The target is the archaeal small ribosomal subunit protein eS17. Its binding site spans a helical face, where positive charges lie among hydrophobic side chains, and a neighboring strand.

Target sequence: MGNIRPTFIKRSAIEILKRYPDQFTDDFDENKVMLDRIAEIQSKSLRNKVAGYITRYRHILARKI

Starting antibody Fv: VH: QVQLVQSGAEVKKPGSSVKVSCKASGGSIIIQRISWVRQAPGQGLEWMGWILGLAGDTNYAQKFQGRVIITADESSNTAYMELNSLKSEDTAVYYCAKLAHFFPGLSFPDPEKVDDIWGQGTMVTVSS VL: DIVLTQTPLSLPVSLGDQASISCRSSQSPVSGNGFMVLHWYLQKPGQSPKLLIYKVSNRQSGVPDRFSGSGSGTDFTLKISRVEAEDLGVYFCSQEFFDSEYTFGAGTKLELK

The predicted pose of the binder on its target:
Amino acid sequence: MGNIRPTFIKRSAIEILKRYPDQFTDDFDENKVMLDRIAEIQSKSLRNKVAGYITRYRHILARKI
Amino acid sequence: QVQLVQSGAEVKKPGSSVKVSCKASGGSIIIQRISWVRQAPGQGLEWMGWILGLAGDTNYAQKFQGRVIITADESSNTAYMELNSLKSEDTAVYYCAKLAHFFPGLSFPDPEKVDDIWGQGTMVTVSS
Amino acid sequence: DIVLTQTPLSLPVSLGDQASISCRSSQSPVSGNGFMVLHWYLQKPGQSPKLLIYKVSNRQSGVPDRFSGSGSGTDFTLKISRVEAEDLGVYFCSQEFFDSEYTFGAGTKLELK
């Protein structure tokens, strides 16, 4: 569980969005479920934080198309 | 795959600043974590810092904290490294790089891809 | 702060020799929940560095199997079973922890006797 840097979490979210751009929505709870289907994540806390940034960044990236 | 092309060589006087550019092609620079690494003539590699542009996150090596500014510009798809208060010991080749990085605690179904992408380097000479 | 100590700093060889390069970390890279990995780079004259071995023992694509990496704790080794001319250059180890600072060793110059 250690000291995971915020940048690691953000970068993980970006990488997942890069690999699976059409799999996520604006809904955090849906994105948690989808993230569990796509990747194995060491802890629920890490999964939740990554899903939060996926939700945030998916919205931003969608506006840049 | 991302490719990185850097600005040309520069000659600077002590006390001035230099701003080296690193233009990406084949992908957006702001979704990459871009590091800057320098190498003085005949010396080893020295990591200076990185930027993750989309997140607005930077991290600077302690040695350069307060003298280095790393930025990224989405519209030009370019990262920049600015080093201030130059001294003769700052004479070096400056590289931008997408260093190999991994995701411990996360397992993806896809095969592991290991990027290792370096710009061609920019010689900065600091002399009076 | 992590310090990587490489030995030797210069390694004169004949072609066909076995070569061995050591890297010692001042801090244990035990993984636990952490991202602690040691990599090896080769820089040939006039070129940018290139990744050779990642995560202690994994060869990057295109790297010949005469290169092997090993180690645990704070001690890591790069071996070349039979040195070829294209292997000459400077070898660096490197380490990162959790998107923090990178550290490079001082380098080992592999050169002909």

All structures and binding outcomes here are computed predictions, with nothing measured experimentally. Residues are numbered sequentially along each chain, not by an antibody scheme.

At the outset, the heavy-chain CDR-H3 loop lies across target Phe8, Arg11 and Ile16 and reaches the strand at Glu40, while CDR-H2 covers target Thr7, Lys10 and Ile14. Each trial alters the template, meaning the best design so far.

## Trial 1: Two acidic side chains

Is heavy-chain D115E + light-chain N33D predicted to bind more strongly? No, it appears to bind more weakly, and the template stands.

Heavy-chain position 115 has no steady target contact either way, and light-chain position 33 merely brushes target Met1 instead of Gly2. Elsewhere, heavy-chain Phe102 loses its backbone hydrogen bond to target Arg11, though the substituted residues' contacts do not explain why.

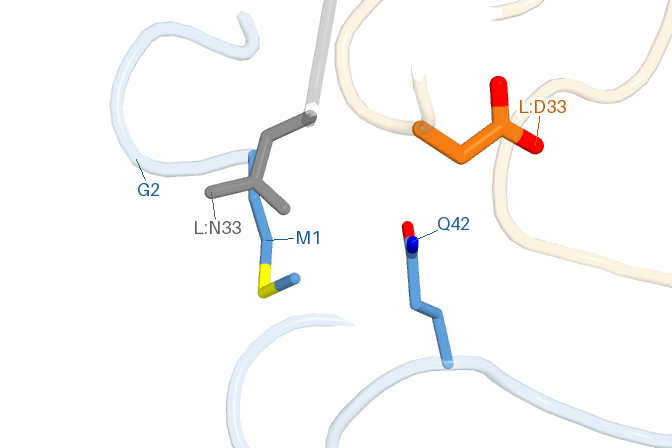
Light-chain N33D near target Met1, Gly2 and Gln42, with the old side chain gray, the new one orange and target residues blue. Throughout, dashed lines are the polar contacts of just the one model drawn; the text counts only contacts that most of the models share.

## Trial 2: Polar positions in CDR-H3

Where does heavy-chain H101Q + S107R stand relative to the template? Far ahead in predicted binding, so both substitutions are carried forward.

Heavy-chain Gln101 hydrogen-bonds to and rests against target Arg11, as the histidine does. Heavy-chain Arg107 keeps serine's backbone hydrogen bond with target Glu40 and adds packing and a salt bridge there. That charge pairing is the likelier source of the gain, although neither substitution is tested alone.

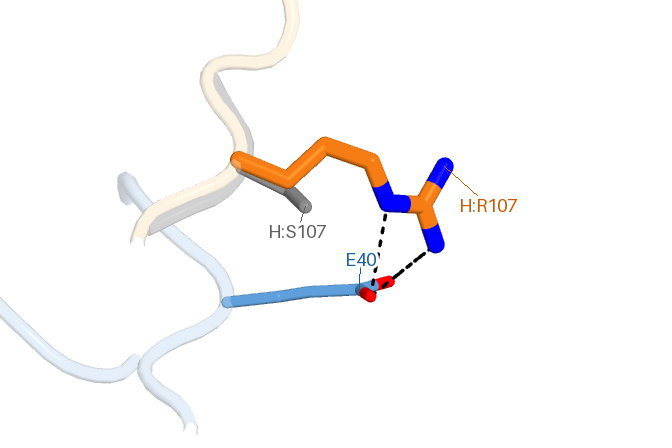
Heavy-chain S107R beside target Glu40.

## Trial 3: Rearranging loop charges

Does heavy-chain F108R + K113E lose affinity? Yes, a large loss is predicted, and the template stays.

Heavy-chain Phe108 lies against target Ile16 and Arg19, whereas Arg108 meets target Tyr20 and Ile38 in a shifted pose. A positive charge plausibly suits neither a hydrophobic isoleucine nor another arginine. Heavy-chain position 113 makes no lasting contact before or after.

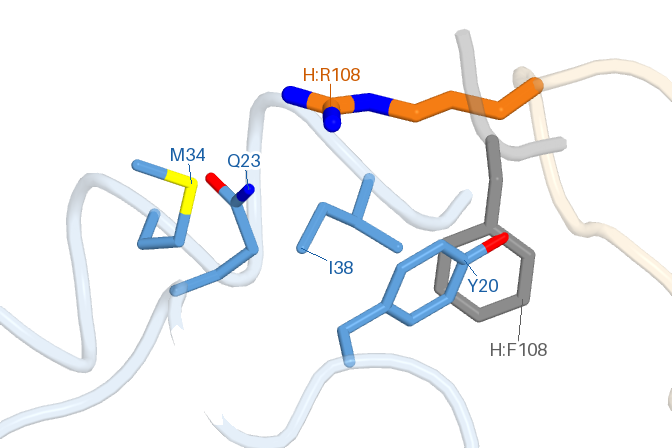
Heavy-chain F108R near target Tyr20 and Ile38, with the old binder laid onto the new pose.

## Trial 4: Arginine and glycine

Is binding diminished by heavy-chain F108R + light-chain S100G? Yes, it is predicted to be greatly diminished, and neither is kept.

The ring that meets target Ile16 and Arg19 is again removed, while light-chain Ser100 only grazes target Arg5 in the template. The variant cannot be placed reliably, so its new contacts are unknown.

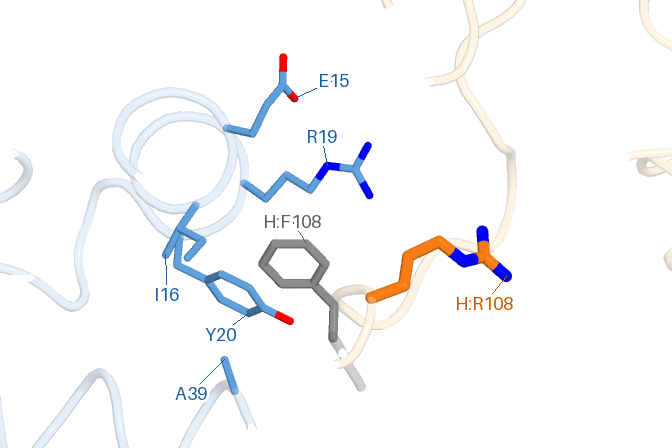
Heavy-chain F108R with target Ile16, Arg19 and Tyr20.

## Trial 5: A longer acid in CDR-H2

Is heavy-chain D57E + F108R worth making? Probably not; predicted binding falls sharply, and the template is unchanged.

Heavy-chain Asp57 offers a hydrogen bond to target Thr7 and a salt bridge to Lys10, but the variant's pose is too uncertain to say whether glutamate does too. F108R now accompanies large losses with three different partners, making it the natural suspect.

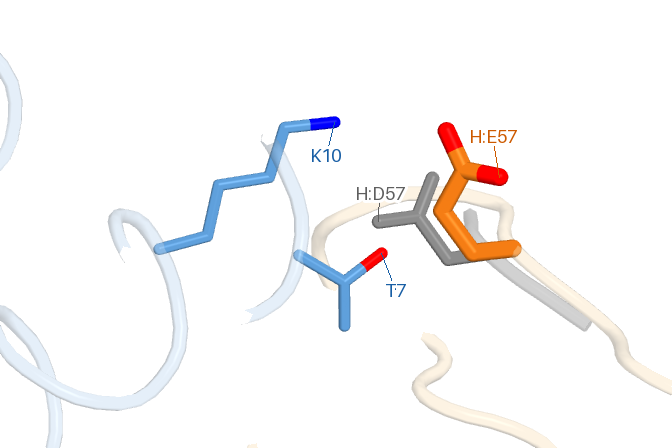
Heavy-chain D57E near target Thr7 and Lys10, with the variant laid onto the template's pose.

## Trial 6: Around target Phe8

Would heavy-chain P104Y + L106T strengthen the grip? No, the modelled grip is much weaker, and the pair is dropped.

Heavy-chain Pro104 and Leu106 both press against target Phe8. The new tyrosine hardly reaches that ring, and the smaller, more polar threonine only skims target Glu40 and Ile41. Losing hydrophobic cover over Phe8 is a reasonable explanation.

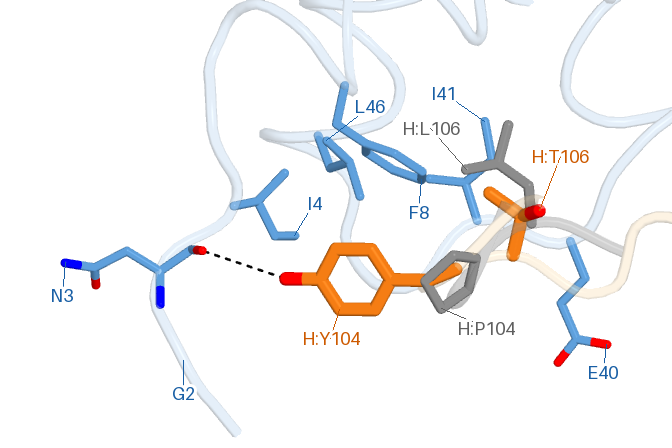
Heavy-chain P104Y + L106T near target Phe8, Glu40 and Ile41.

## Trial 7: CDR-H1 and CDR-H2

Is heavy-chain Q32R + W50H predicted to bind more tightly? No, it appears far weaker, so the template holds.

Heavy-chain Arg32 makes fuller contact with target Lys18 than glutamine does, but brings like charges together. Heavy-chain His50 gives up tryptophan's packing against target Thr7, and the hydrogen bond from heavy-chain Asp57 to that threonine also goes. Either substitution could be responsible.

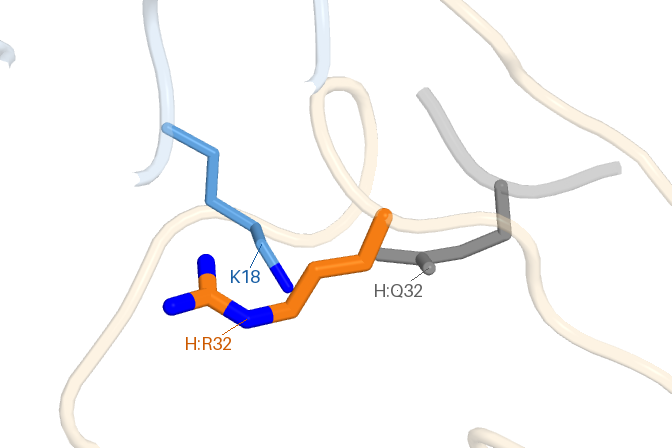
Heavy-chain Q32R beside target Lys18.

## Trial 8: Relocating aromatic rings

Where does heavy-chain Q101W + G105F + F108Q + P109M place against the template? Behind it in predicted binding, and none is adopted.

Heavy-chain Trp101 and Phe105 spread over target Phe8 and its surroundings, but the pose shifts. Target Arg11 loses hydrogen bonds from heavy-chain positions 101 and 102, heavy-chain Gln108 leaves target Ile16, and heavy-chain Met109 trades packing on target Tyr20 for a backbone bond to Arg19. The new contacts apparently fail to repay those displaced.

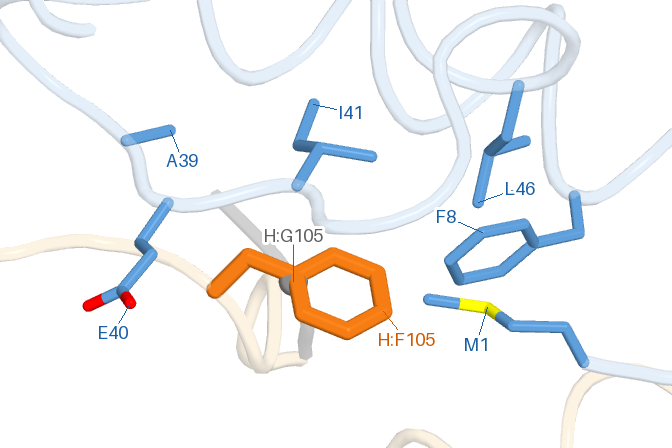
Heavy-chain G105F near target Phe8, Ile41 and Leu46, with the old binder laid onto the new pose.

## Trial 9: Several hydrophobic contacts

Does heavy-chain L54I + G105S + L106F + F108Q cost affinity? Yes, the computed loss is large, and the template remains.

The original residues meet, respectively, the target's patch around Ile14 and Tyr57, the Gln42 backbone, Phe8, and Ile16 with Arg19. With all disturbed at once and no dependable pose, the cause cannot be singled out.

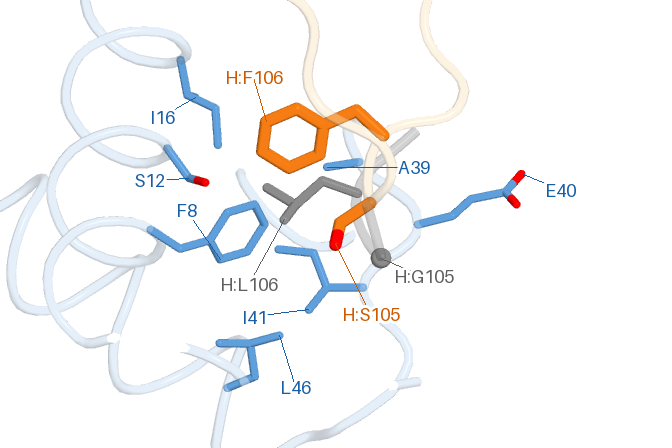
Heavy-chain G105S + L106F near target Phe8, Ile41 and Leu46.

## Trial 10: Glutamine and lysine

Is binding reduced by heavy-chain F102Q + L106K? Yes, severely in the prediction, so both are set aside.

In the template, heavy-chain Phe102 bonds to target Arg11 through its backbone, and heavy-chain Leu106 touches target Phe8. Lysine may be costly in that hydrophobic setting, but no trustworthy pose emerges to confirm it.

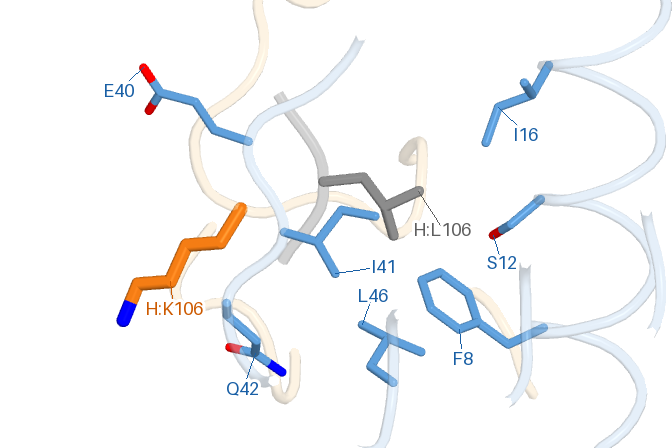
Heavy-chain L106K near target Phe8 and Ile41, with the variant laid onto the template's pose.

## Trial 11: Lysine and leucine

Is heavy-chain A55K + F102L worthwhile? Probably not; binding is expected to drop steeply, and the template stays.

Heavy-chain Ala55 sits against target Lys10, where another lysine might be repelled. Leucine at heavy-chain position 102 could in principle keep the backbone bond to target Arg11, but the variant's uncertain placement leaves both ideas open.

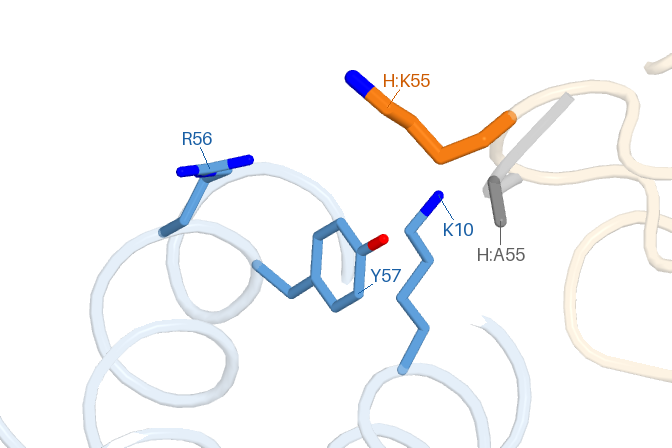
Heavy-chain A55K near target Lys10, Arg56 and Tyr57, with the variant laid onto the template's pose.

## Trial 12: Enlarging two small residues

Would heavy-chain A55Y + light-chain S100Q tighten the hold? No, the predicted hold is far weaker, and neither is retained.

Heavy-chain Tyr55 still meets target Lys10, and light-chain Gln100 engages target Arg5 more fully than serine. However, heavy-chain Leu54 comes away from target Ile14 and Tyr57. The bulky tyrosine may be prying its neighbor off that patch.

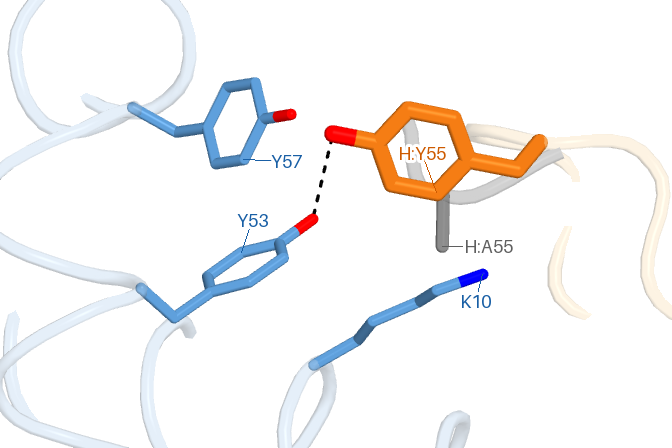
Heavy-chain A55Y near target Lys10, Tyr53 and Tyr57.

## Trial 13: Three rings and a leucine

Is heavy-chain I30F + L54Y + R107L + F108Y predicted to bind more strongly? No, it looks much weaker, leaving the template in place.

Heavy-chain Leu107 cannot form arginine's salt bridge with target Glu40. The other substitutions enlarge side chains already touching target Lys64, Ile14 and Ile16, respectively. Crowding is possible, though there is no reliable structure to inspect.

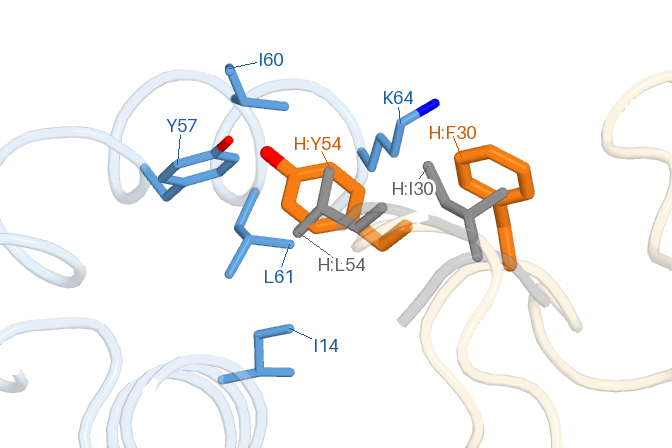
Heavy-chain I30F + L54Y near target Ile14, Tyr57, Leu61 and Lys64.

## Trial 14: A tyrosine and three charges

Where does heavy-chain I31Y + D110E + P111K + K113E stand? Ahead in predicted binding, and it becomes the template.

Heavy-chain Ile31 contacts target Lys18 and Leu61, whereas the broader tyrosine covers Ile14, Leu17 and Lys18. Heavy-chain Glu110 keeps the hydrogen bond to target Tyr20 and adds packing there, plus a salt bridge to Arg19. Heavy-chain positions 111 and 113 make no steady contact. Together the gains seem to outweigh contacts lost at target Thr7, Lys10 and Lys64.

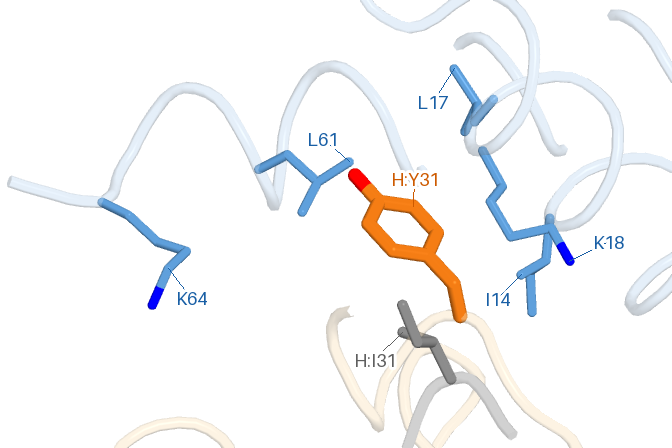
Heavy-chain I31Y near target Ile14, Leu17 and Lys18.

## Trial 15: Across four loops

Does heavy-chain Y31K + L54Q + L106F + light-chain D99L lose affinity? Yes, much of the predicted affinity is lost, and the template stands.

The polar heavy-chain Lys31 and Gln54 both abandon target Ile14, and light-chain Leu99 lacks aspartate's salt bridge with target Arg11. As the pose shifts, heavy-chain Phe106 meets target Ile16, Ile41, Leu46 and Val50 instead of Phe8 and Ser12, apparently without compensating.

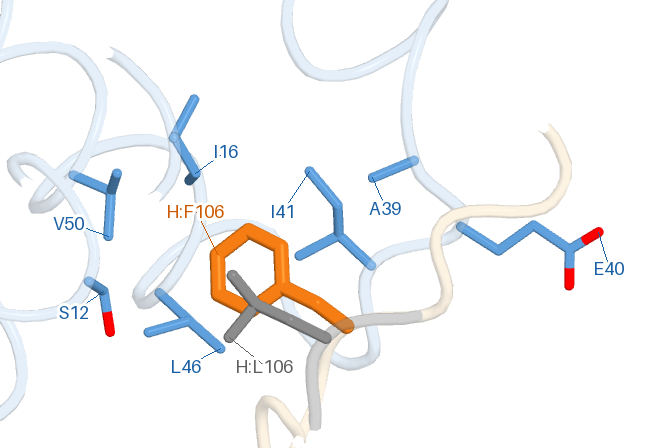
Heavy-chain L106F near target Ile16, Ile41, Leu46 and Val50.

## Trial 16: Two isoleucines

Is binding diminished by heavy-chain L106I + P109I? No, it is predicted to be enhanced, and both enter the template.

Heavy-chain Ile106 keeps contact with target Phe8 and exchanges Ser12 for hydrophobic Ile41. Where proline makes only glancing contact, heavy-chain Ile109 rests on target Ile38 and Ala39 and pairs with the Ile38 backbone. Isoleucine has the backbone NH that proline lacks and favors extended conformations, so the pair may help the loop lie along the strand.

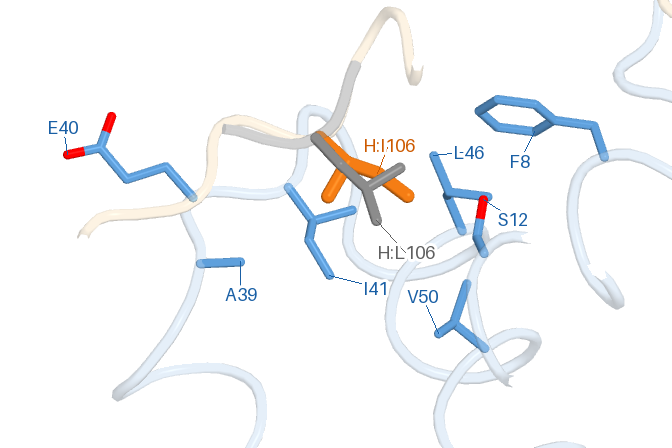
Heavy-chain L106I near target Phe8, Ser12 and Ile41.

## Trial 17: Light-chain phenylalanines

Is light-chain F35S + F98L worth making? Not for binding; little change is expected, and the template is kept.

Light-chain Ser35 loses only a faint contact with target Arg11. Light-chain Leu98 gives up packing against target Arg5 but keeps its backbone hydrogen bond there, suggesting that these rings contribute little.

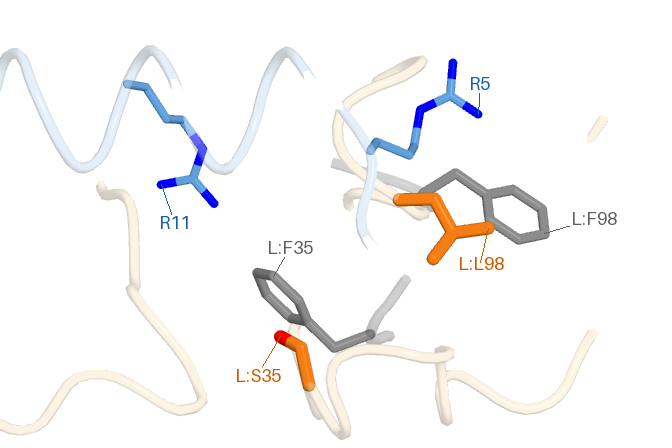
Light-chain F35S + F98L near target Arg5 and Arg11.

## What the target wants

The best design comes from trial 16 and carries heavy-chain I31Y + H101Q + L106I + S107R + P109I + D110E + P111K + K113E. It is predicted to bind far better than the start, with a confidently modelled interface.

Final sequence: VH: QVQLVQSGAEVKKPGSSVKVSCKASGGSIIYQRISWVRQAPGQGLEWMGWILGLAGDTNYAQKFQGRVIITADESSNTAYMELNSLKSEDTAVYYCAKLAQFFPGIRFIEKEEVDDIWGQGTMVTVSS VL: DIVLTQTPLSLPVSLGDQASISCRSSQSPVSGNGFMVLHWYLQKPGQSPKLLIYKVSNRQSGVPDRFSGSGSGTDFTLKISRVEAEDLGVYFCSQEFFDSEYTFGAGTKLELK

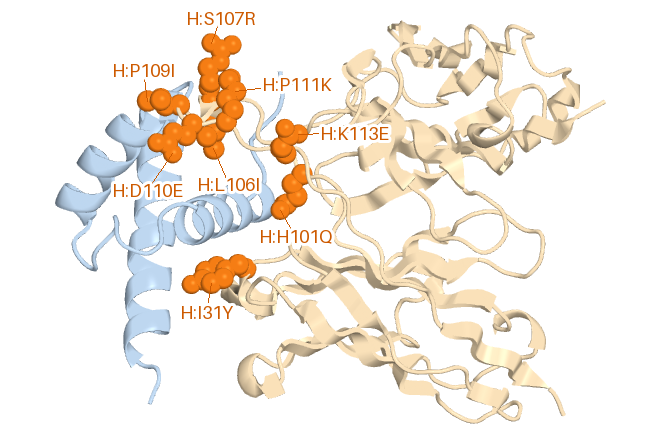
The final complex, with the target pale blue, the binder pale orange and side chains that differ from the start shown as orange spheres.

The predictions favor a CDR-H3 that pairs its backbone with the target from Ile38 to Gln42 and covers the adjacent hydrophobic surface. In the heavy chain, that means Phe103, Pro104 and Ile106 around target Phe8, Phe108 against target Ile16, and Ile109 along the strand. Target Ile14 anchors another patch, suited to heavy-chain Tyr31, Leu52 and Leu54, with a small residue at position 55 and Trp50 over target Thr7.

Around these patches, they favor matched polar partners: heavy-chain Gln101 and light-chain Asp99 for target Arg11, heavy-chain Asp57 for target Lys10, and heavy-chain Arg107 beside target Glu40, although that salt bridge is absent from the final model. Target Arg19 takes an acidic partner, finally heavy-chain Glu112 rather than Glu110.

Because the substitutions come in groups, single-position rules remain inferences. The predictions argue most consistently against arginine at heavy-chain position 108, and also against polar or aromatic residues at 106, bulk at 55, and new packing gained by displacing the contacts around target Phe8, Arg11 and Ile14.